User: This site on a DUF5666 domain-containing protein from Inquilinus mixes charged side chains, exposed backbone and hydrophobic loop residues. How can an antibody Fv satisfy all three?

Target: MAQAPVVVAQAPATTVYVPARPMLTEKSGLIDFVLTDGSGRPEGAILRDKTLIRFSPSLAAAMDPDRSRLAPGRPLVVRGTVTGGRKSPALEAVEMGTDIYSMVTLGY

Starting Fv: VH: QVQLVQSGAEVKKPGESLKISCKGSGYDFTRDIIGWVRQKPGKGLEWVGIIYTVDSDTRYSPSFQGLVTFSADKSSSTAYLQWSSLQASDTAIYYCARTMAFDGFLVMYVWGQGTTVTVSS VL: QSVLTQPPSASGTPGQRVTISCSGGSSNIGDNNVNWYQQLPATAPKLLIYNNDFRPSGVSDRFSGSKSGTSASLAISGLQSVDEADYFCAASGDNGEEVLFGGGTKLTVL

Predicted starting complex, target first:
Amino acid sequence: MAQAPVVVAQAPATTVYVPARPMLTEKSGLIDFVLTDGSGRPEGAILRDKTLIRFSPSLAAAMDPDRSRLAPGRPLVVRGTVTGGRKSPALEAVEMGTDIYSMVTLGY
Amino acid sequence: QVQLVQSGAEVKKPGESLKISCKGSGYDFTRDIIGWVRQKPGKGLEWVGIIYTVDSDTRYSPSFQGLVTFSADKSSSTAYLQWSSLQASDTAIYYCARTMAFDGFLVMYVWGQGTTVTVSS
Amino acid sequence: QSVLTQPPSASGTPGQRVTISCSGGSSNIGDNNVNWYQQLPATAPKLLIYNNDFRPSGVSDRFSGSKSGTSASLAISGLQSVDEADYFCAASGDNGEEVLFGGGTKLTVL
Repeated sequence: MAQAPVVVAQAPATTVYVPARPMLTEKSGLIDFVLTDGSGRPEGAILRDKTLIRFSPSLAAAMDPDRSRLAPGRPLVVRGTVTGGRKSPALEAVEMGTDIYSMVTLGY
Repeated sequence: QVQLVQSGAEVKKPGESLKISCKGSGYDFTRDIIGWVRQKPGKGLEWVGIIYTVDSDTRYSPSFQGLVTFSADKSSSTAYLQWSSLQASDTAIYYCARTMAFDGFLVMYVWGQGTTVTVSS
Repeated sequence: QSVLTQPPSASGTPGQRVTISCSGGSSNIGDNNVNWYQQLPATAPKLLIYNNDFRPSGVSDRFSGSKSGTSASLAISGLQSVDEADYFCAASGDNGEEVLFGGGTKLTVL
């Protein structure tokens, strides 16, 4: 595709570029802090490397039903789609867990 | 639950072809990375390569490029490793493994039981 | 000879701490994460430590990993006879999406 010189034409927040490889990307790290919605439900996390992880409250509840795992200093492993721009990369989680073996998903 | 089950032991002669299988279960095989590892008798582990099951894209270790072929069948959740012409030096145990690629760094976290391949006259 | 160098053997007595080293270069261990695999006799390898120092569930907290410069280390505290196994380090190689294994270390519990 020819790259248009328009500032926002190629990278809206929901755009996923399409490599020859799967759309899902894996990331792990320690949680720096947890993001919550207006009712206090977890909806994201910032890892210590500044990666933003977004997830639905339903996925968070499935992964962390007793509210003990999504907390600063705890490990998070994620498989998801890349969102956001070049300066602020983010993942929208499809699967996540506290370690590589304990990943959950709500399906596709 | 999540497991990889590999096909049974093979005894072959030099020059013969072979295709061994690695069947995944308990997870979504269609969005996976399957790694292959060789272990010759009494030796360490050697990385053979990976296949991305979503599009069958492959990466081979330079030592195996042109010597083996990977494939995957999403409908049967099965990955394959094959040789067109076996040599005695291919005698080894071959493992498949589920792999994650953390920023391109490969981690083989679920291993099959291995397939023993013996190539002798 | 492996690009990643491990001692071929290591030993310790029950209850002691043993370390297994893994030496490489800037383009593998230096720039990349290190994983550790345990292979018990006549079994498939098992992931023990990933991304330098993360321990998956089901692996005893007696195992820990670390990386400094171009070297990595696996530590086993409270050594037990069930720890007798081959231990392999692994890292990405010069070509990226490639795995380099160390030659392995046979651990004996005396």

Model: It has to pair charges and hydrogen bonds while fitting against the nonpolar surface. The structures and binding outcomes here are computational estimates, and none has been measured. HC and LC mark the antibody's heavy and light chains, each numbered sequentially; unmarked residues are the target's. The parent sequence is the best design so far.

User: Does affinity rise or fall with phenylalanine in place of HC Asp28, tyrosine in place of HC Asp103 and isoleucine in place of HC Tyr109?

Model: It is predicted to fall. In the parent, HC Asp28 rests against Tyr108, HC Asp103 forms a salt bridge with Lys27, and HC Tyr109 covers Ile100 and Tyr101. Tyrosine cannot replace that charge, but the variant's pose is too uncertain to identify a cause.

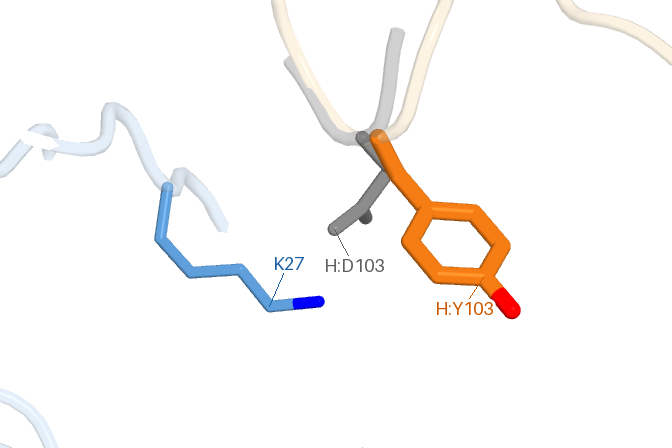
Tyrosine in place of HC Asp103 near Lys27, overlaid on the parent's pose, with the old side chain gray, the new orange and target residues blue. The close-ups each come from a single predicted structure, whose polar contacts are dashed; some don't hold up in repeat predictions, and the text doesn't count them.

User: Is complex formation favored by lysine in place of LC Asn51 and valine in place of LC Phe54?

Model: Favored, the prediction says, so both mutations carry forward. In CDR-L2, the lysine keeps asparagine's hydrogen bond to Ser28 and adds one to its backbone. Valine gives up the ring's contact with Gly29, which suggests the lysine supplies the gain.

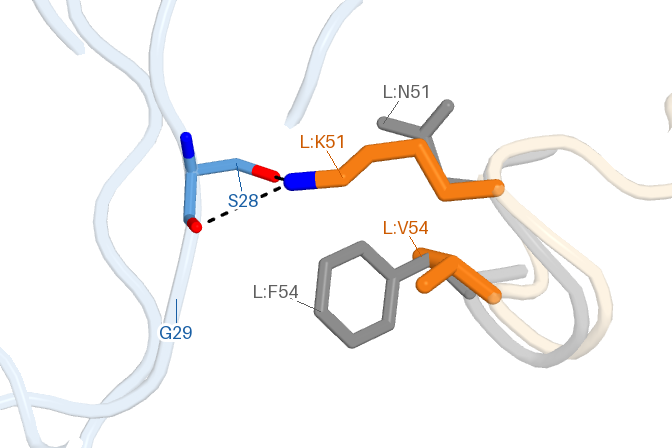
Lysine in place of LC Asn51 and valine in place of LC Phe54, with Ser28 and Gly29.

User: Which way does affinity shift with leucine in place of HC Phe102 and aspartate in place of LC Glu97?

Model: Likely upward, and both join the parent. Leucine, in CDR-H3, retains contact with Glu26, Lys27 and Ser28 but lets go of Val77 and Ile100. HC Asp103 gains hydrogen bonds to Ser28, perhaps because the smaller neighbor leaves room. Neither acid at LC 97 holds a steady contact here.

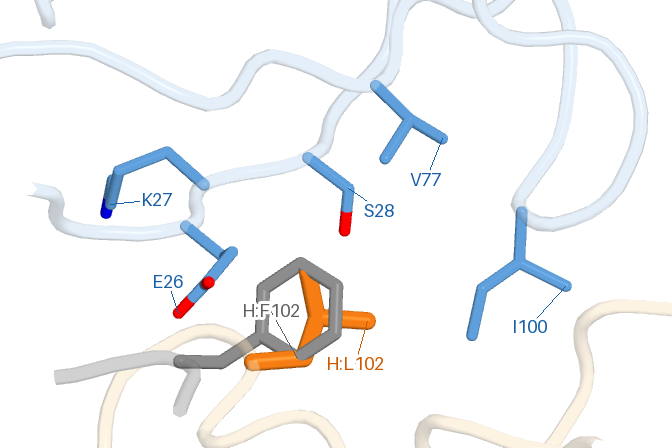
Leucine in place of HC Phe102, with Glu26, Lys27, Ser28, Val77 and Ile100.

User: How's binding affected by lysine in place of HC Met100, isoleucine in place of HC Leu102 and methionine in place of LC Val54?

Model: Positively, by prediction, and this becomes the parent. Lysine lies against Glu26 and Ile100 as methionine does, while its amine adds a salt bridge to Glu26. Isoleucine only grazes leucine's partners, and LC Met54 reaches Gly29 and Pro75. HC Arg31 also pairs with Glu95, so several changes may contribute.

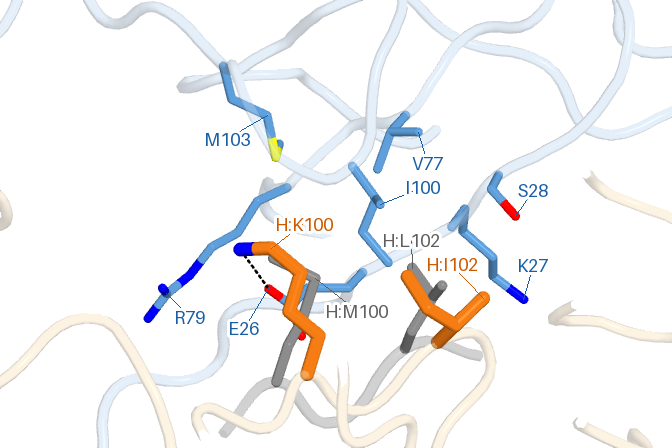
Lysine in place of HC Met100 and isoleucine in place of HC Leu102, with Glu26, Lys27, Ser28, Arg79 and Ile100.

User: Are isoleucine in place of HC Val54 and phenylalanine in place of HC Ile102 beneficial?

Model: No, they are predicted to be detrimental, so the parent stands. Isoleucine loosens valine's CDR-H2 contact with Arg21 and Pro22. The ring packs broadly again, reaching Val77 and Ile100, but a salt bridge from LC Lys51 to Asp49 disappears. More contact need not mean a better fit.

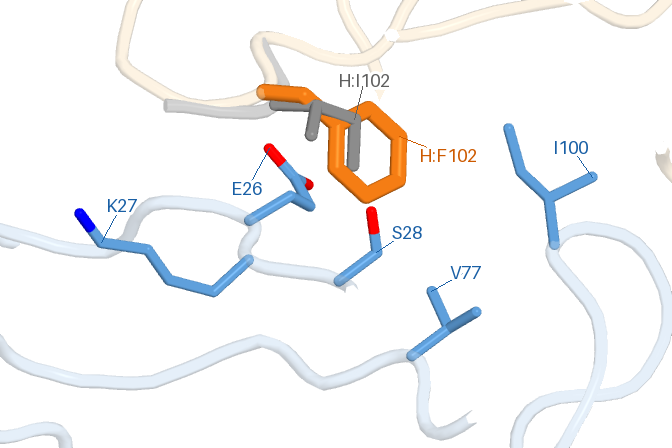
Phenylalanine in place of HC Ile102, with Glu26, Lys27, Ser28, Val77 and Ile100.

User: Is the variant with tryptophan in place of HC Arg31 and serine in place of HC Asp55 a stronger or weaker binder?

Model: Weaker, as modelled. Arginine in CDR-H1 pairs with Glu95 and makes a backbone hydrogen bond with Arg79; tryptophan instead leans on Arg21. Serine trades a faint Arg21 contact for Val8. The pose shifts and HC Asp57 loses its bridge to Arg21, so lost charge pairs may be the cost.

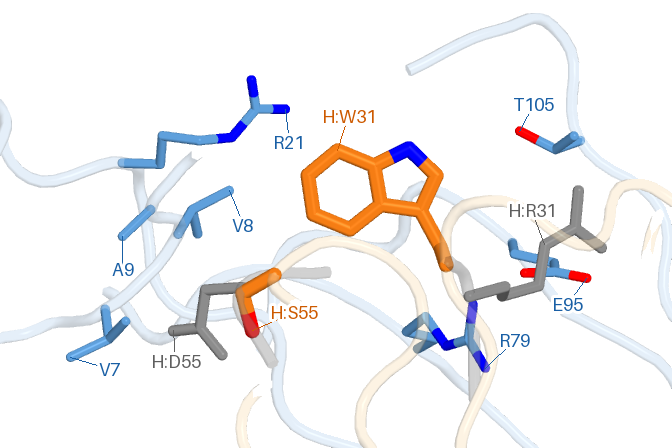
Tryptophan in place of HC Arg31 and serine in place of HC Asp55, with Val8, Arg21, Arg79 and Glu95.

User: Is affinity gained or lost with phenylalanine in place of HC Ile102 and aspartate in place of LC Met54?

Model: Much is lost, by prediction. The ring again packs broadly, and the Asp49 bridge again goes. Aspartate abandons Gly29 and Pro75 and only brushes Ser28; a charge probably suits that nonpolar spot poorly.

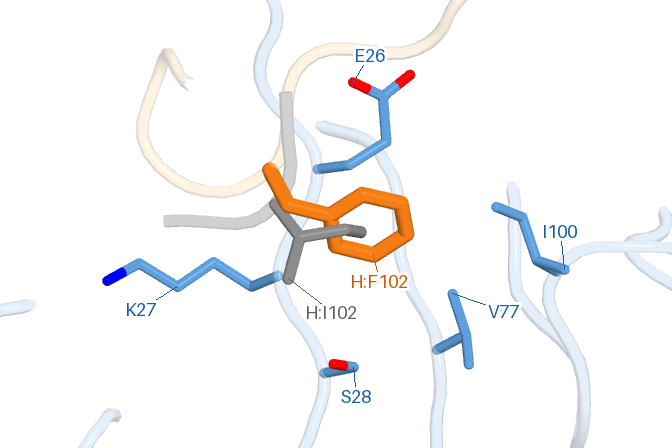
Phenylalanine in place of HC Ile102, with Glu26, Lys27, Ser28, Val77 and Ile100.

User: Is the complex favored by tyrosine in place of HC Asp55 and leucine in place of LC Tyr50?

Model: Strongly disfavored in the model. The framework residue LC Tyr50 packs against Ile100, which leucine hardly reaches. The new HC tyrosine finds no steady partner where aspartate brushes Arg21, and the pose moves, breaking the Glu95 bridge.

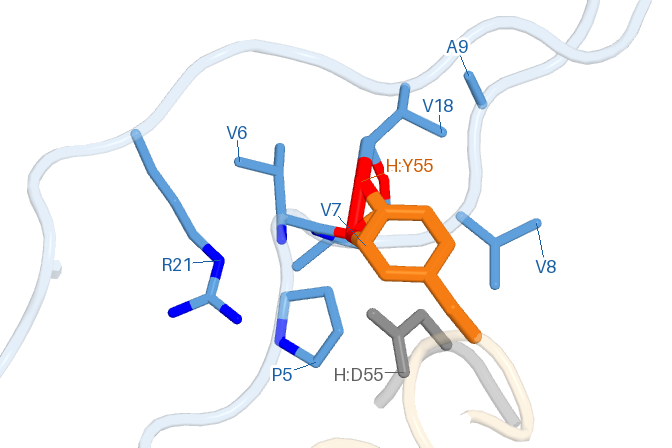
Tyrosine in place of HC Asp55, with Pro5 through Ala9, Val18 and Arg21.

User: Predict the affinity shift with glutamate in place of HC Asp57, glycine in place of HC Asp103 and isoleucine in place of HC Val110.

Model: Likely steeply downward. The original residues bridge to Arg21, bridge to Lys27 and pack on Tyr101, respectively. Glycine removes a charge and may loosen the backbone that bonds to Glu26, but no reliable pose emerges to check this.

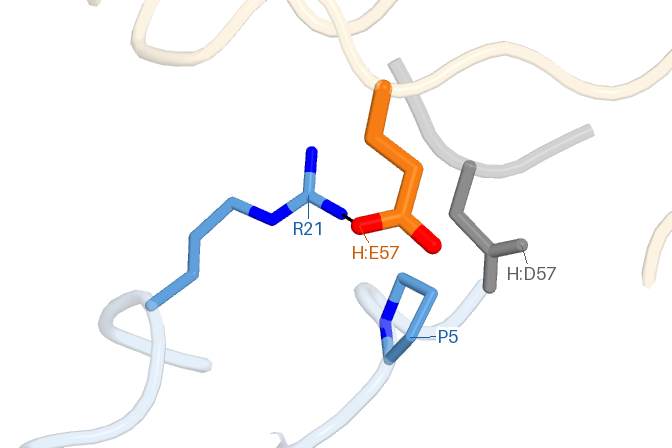
Glutamate in place of HC Asp57, with Pro5 and Arg21.

User: How's binding affected by asparagine in place of HC Ala101 and serine in place of LC Met54?

Model: Negatively, the model says. Asparagine preserves alanine's backbone hydrogen bond to Glu26. Serine loses Gly29 and Pro75, probably being too short, and the Asp49 bridge goes too.

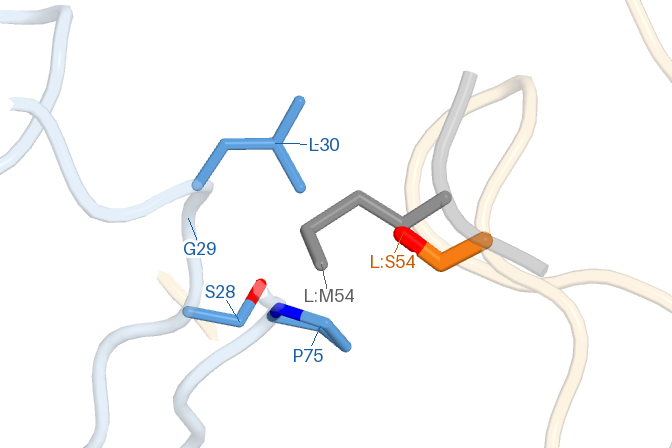
Serine in place of LC Met54, with Ser28, Gly29, Leu30 and Pro75.

User: Do threonine in place of HC Tyr52, leucine in place of HC Arg59 and asparagine in place of LC Tyr50 help engagement?

Model: No, they are predicted to be very harmful. Threonine loses the packing on Arg21, and asparagine loses Ile100. Leucine removes a positive charge near Arg21, but any relief seems outweighed by losing both rings.

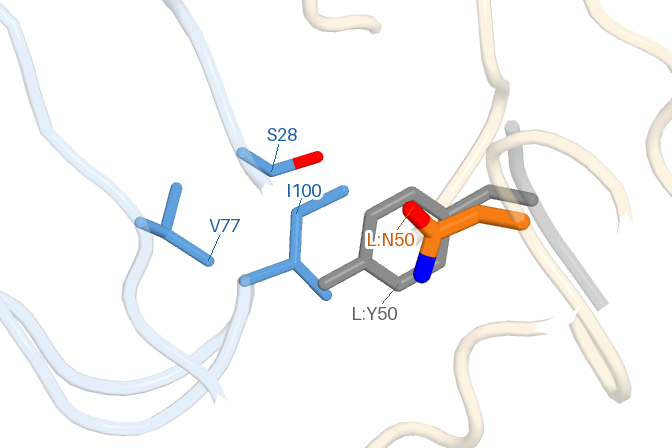
Asparagine in place of LC Tyr50, with Ser28, Val77 and Ile100.

User: Is binding stronger or weaker with arginine in place of HC Tyr52 and tyrosine in place of LC Lys51?

Model: Far weaker, by prediction. Arginine touches Pro19 and Met23 but puts like charge beside Arg21, where the ring packs in the parent. Tyrosine forfeits lysine's bonds to the Ser28 backbone and Asp49. The pose shifts, and HC Asp57 parts from Arg21.

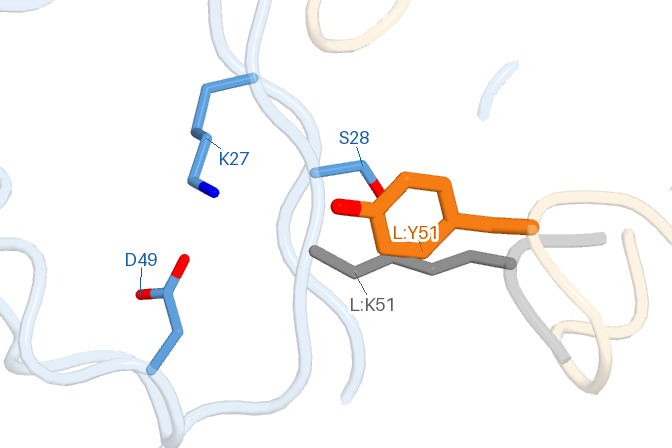
Tyrosine in place of LC Lys51, with Lys27, Ser28 and Asp49.

User: Is affinity gained or lost with lysine in place of HC Arg59 and isoleucine in place of LC Tyr50?

Model: A large loss is predicted. Lysine leaves the vicinity of Arg21, and isoleucine still packs on Ile100. The Asp49 bridge goes, but the contacts do not explain so large a drop.

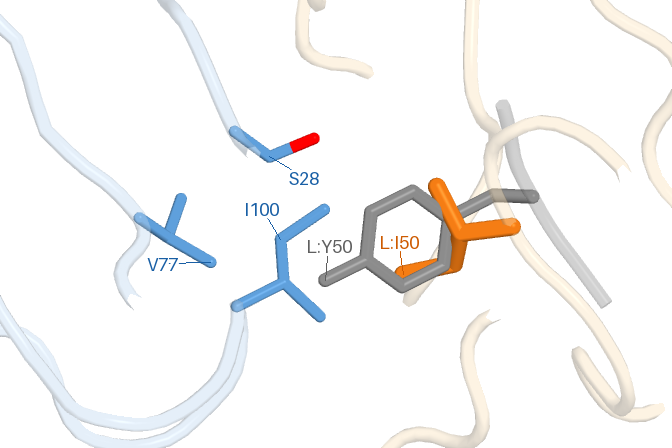
Isoleucine in place of LC Tyr50, with Ser28, Val77 and Ile100.

User: Is complex formation favored by proline in place of HC Thr53 and phenylalanine in place of HC Tyr109?

Model: Favored, as computed, and both enter the parent. Phenylalanine keeps the packing on Ile100 and Tyr101, so the hydroxyl seems dispensable. A backbone hydrogen bond to Tyr101 returns, though it also does in poorer variants. Like threonine, proline makes no steady contact, but it might stiffen CDR-H2.

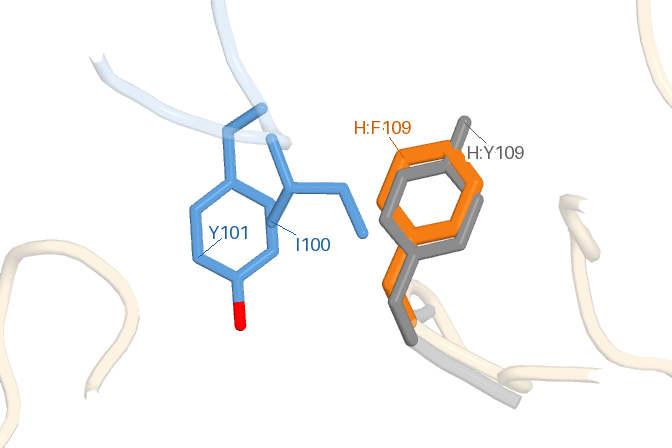
Phenylalanine in place of HC Tyr109, with Ile100 and Tyr101.

User: Where does affinity go with glutamine in place of HC Tyr52, tryptophan in place of LC Tyr50 and leucine in place of LC Pro56?

Model: Likely far down. Tryptophan spreads beyond Ile100 to Ser28, Val77 and Asp99, and leucine keeps proline's Tyr101 contact. But glutamine loses Arg21, as does HC Asp57 in the shifted pose. The larger ring may push the partners out of register.

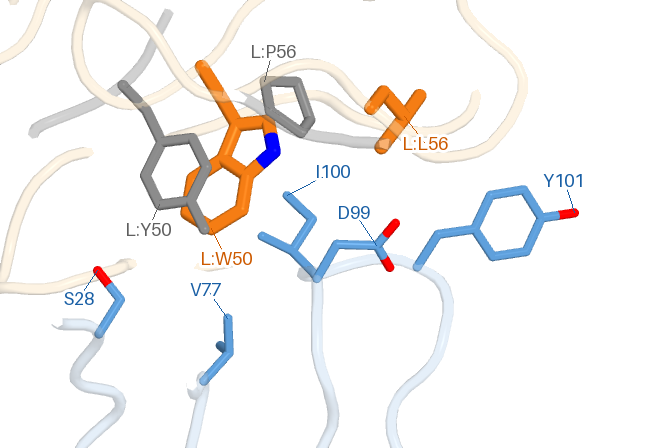
Tryptophan in place of LC Tyr50 and leucine in place of LC Pro56, with Ser28, Val77, Asp99, Ile100 and Tyr101.

User: How's binding affected by serine in place of HC Asp32 and arginine in place of LC Ser57?

Model: Very negatively, in the prediction. HC Asp32 bridges to Arg79 despite sitting near Glu26, and LC Ser57 hydrogen-bonds to Asp99 through both backbone and side chain. Serine cannot supply that charge and arginine may be too bulky, though the pose is too uncertain to tell.

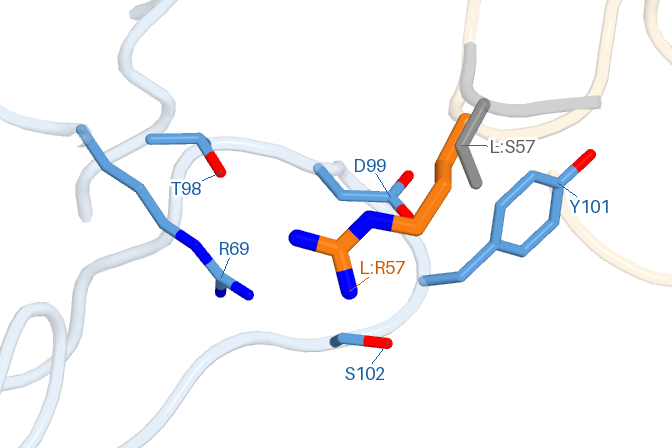
Arginine in place of LC Ser57, overlaid on the parent's pose, with Arg69, Asp99 and Tyr101.

User: Are tyrosine in place of HC Phe109, asparagine in place of LC Lys51 and phenylalanine in place of LC Met54 beneficial?

Model: No, these reversions are predicted to be strongly detrimental. Tyrosine keeps the same contacts, and phenylalanine adds Leu30 to Gly29. Asparagine loses the Ser28 backbone bond, a plausible cause, although HC Asp32 also loses its Arg79 bridge.

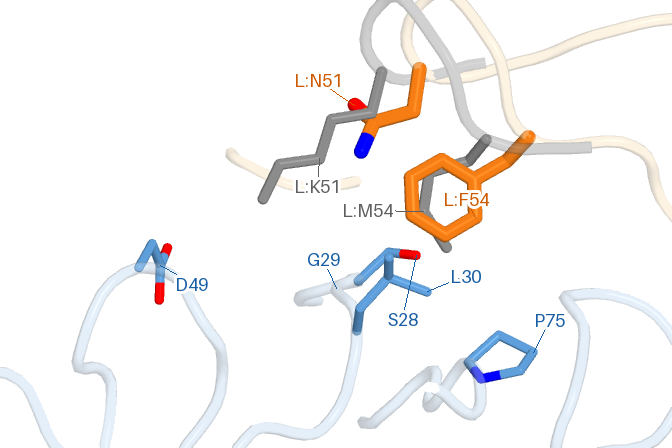
Phenylalanine in place of LC Met54 and asparagine in place of LC Lys51, with Ser28, Gly29, Leu30, Asp49 and Pro75.

User: Which design is best overall?

Model: The parent carrying HC Pro53, HC Lys100, HC Ile102, HC Phe109, LC Lys51, LC Met54 and LC Asp97. It is predicted to bind far better than the start, with a confidently modelled interface.

Final Fv: VH: QVQLVQSGAEVKKPGESLKISCKGSGYDFTRDIIGWVRQKPGKGLEWVGIIYPVDSDTRYSPSFQGLVTFSADKSSSTAYLQWSSLQASDTAIYYCARTKAIDGFLVMFVWGQGTTVTVSS VL: QSVLTQPPSASGTPGQRVTISCSGGSSNIGDNNVNWYQQLPATAPKLLIYKNDMRPSGVSDRFSGSKSGTSASLAISGLQSVDEADYFCAASGDNGDEVLFGGGTKLTVL

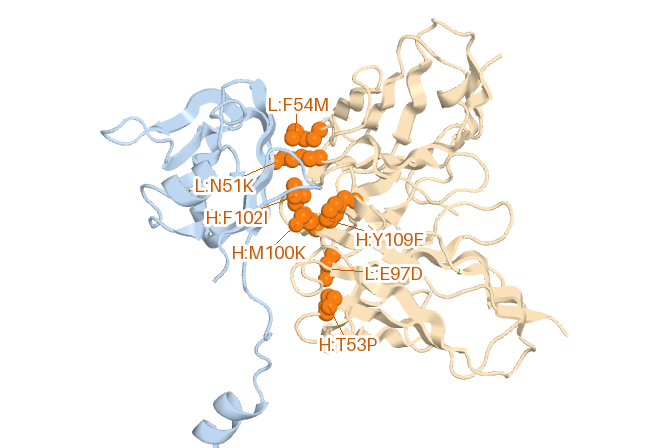
The final complex, with the target pale blue, the binder pale orange and side chains that differ from the start as orange spheres.

User: What does this target want from a binder?

Model: The predictions favor matched charges: lysine at HC 100 for Glu26, and aspartates at HC 103, HC 57 and HC 32 for Lys27, Arg21 and Arg79. They favor hydrogen bonds from LC Lys51 to the Ser28 backbone and from LC Ser57 to Asp99. For packing, they prefer HC Phe109 and LC Tyr50 against the Ile100–Tyr101 loop, HC Tyr52 against Arg21, methionine at LC 54 and an aliphatic residue at HC 102.

They discourage replacing either tyrosine, removing paired charges, putting small polar residues at LC 54 or restoring the ring at HC 102. Because every variant combines mutations, these single-position preferences remain inferences.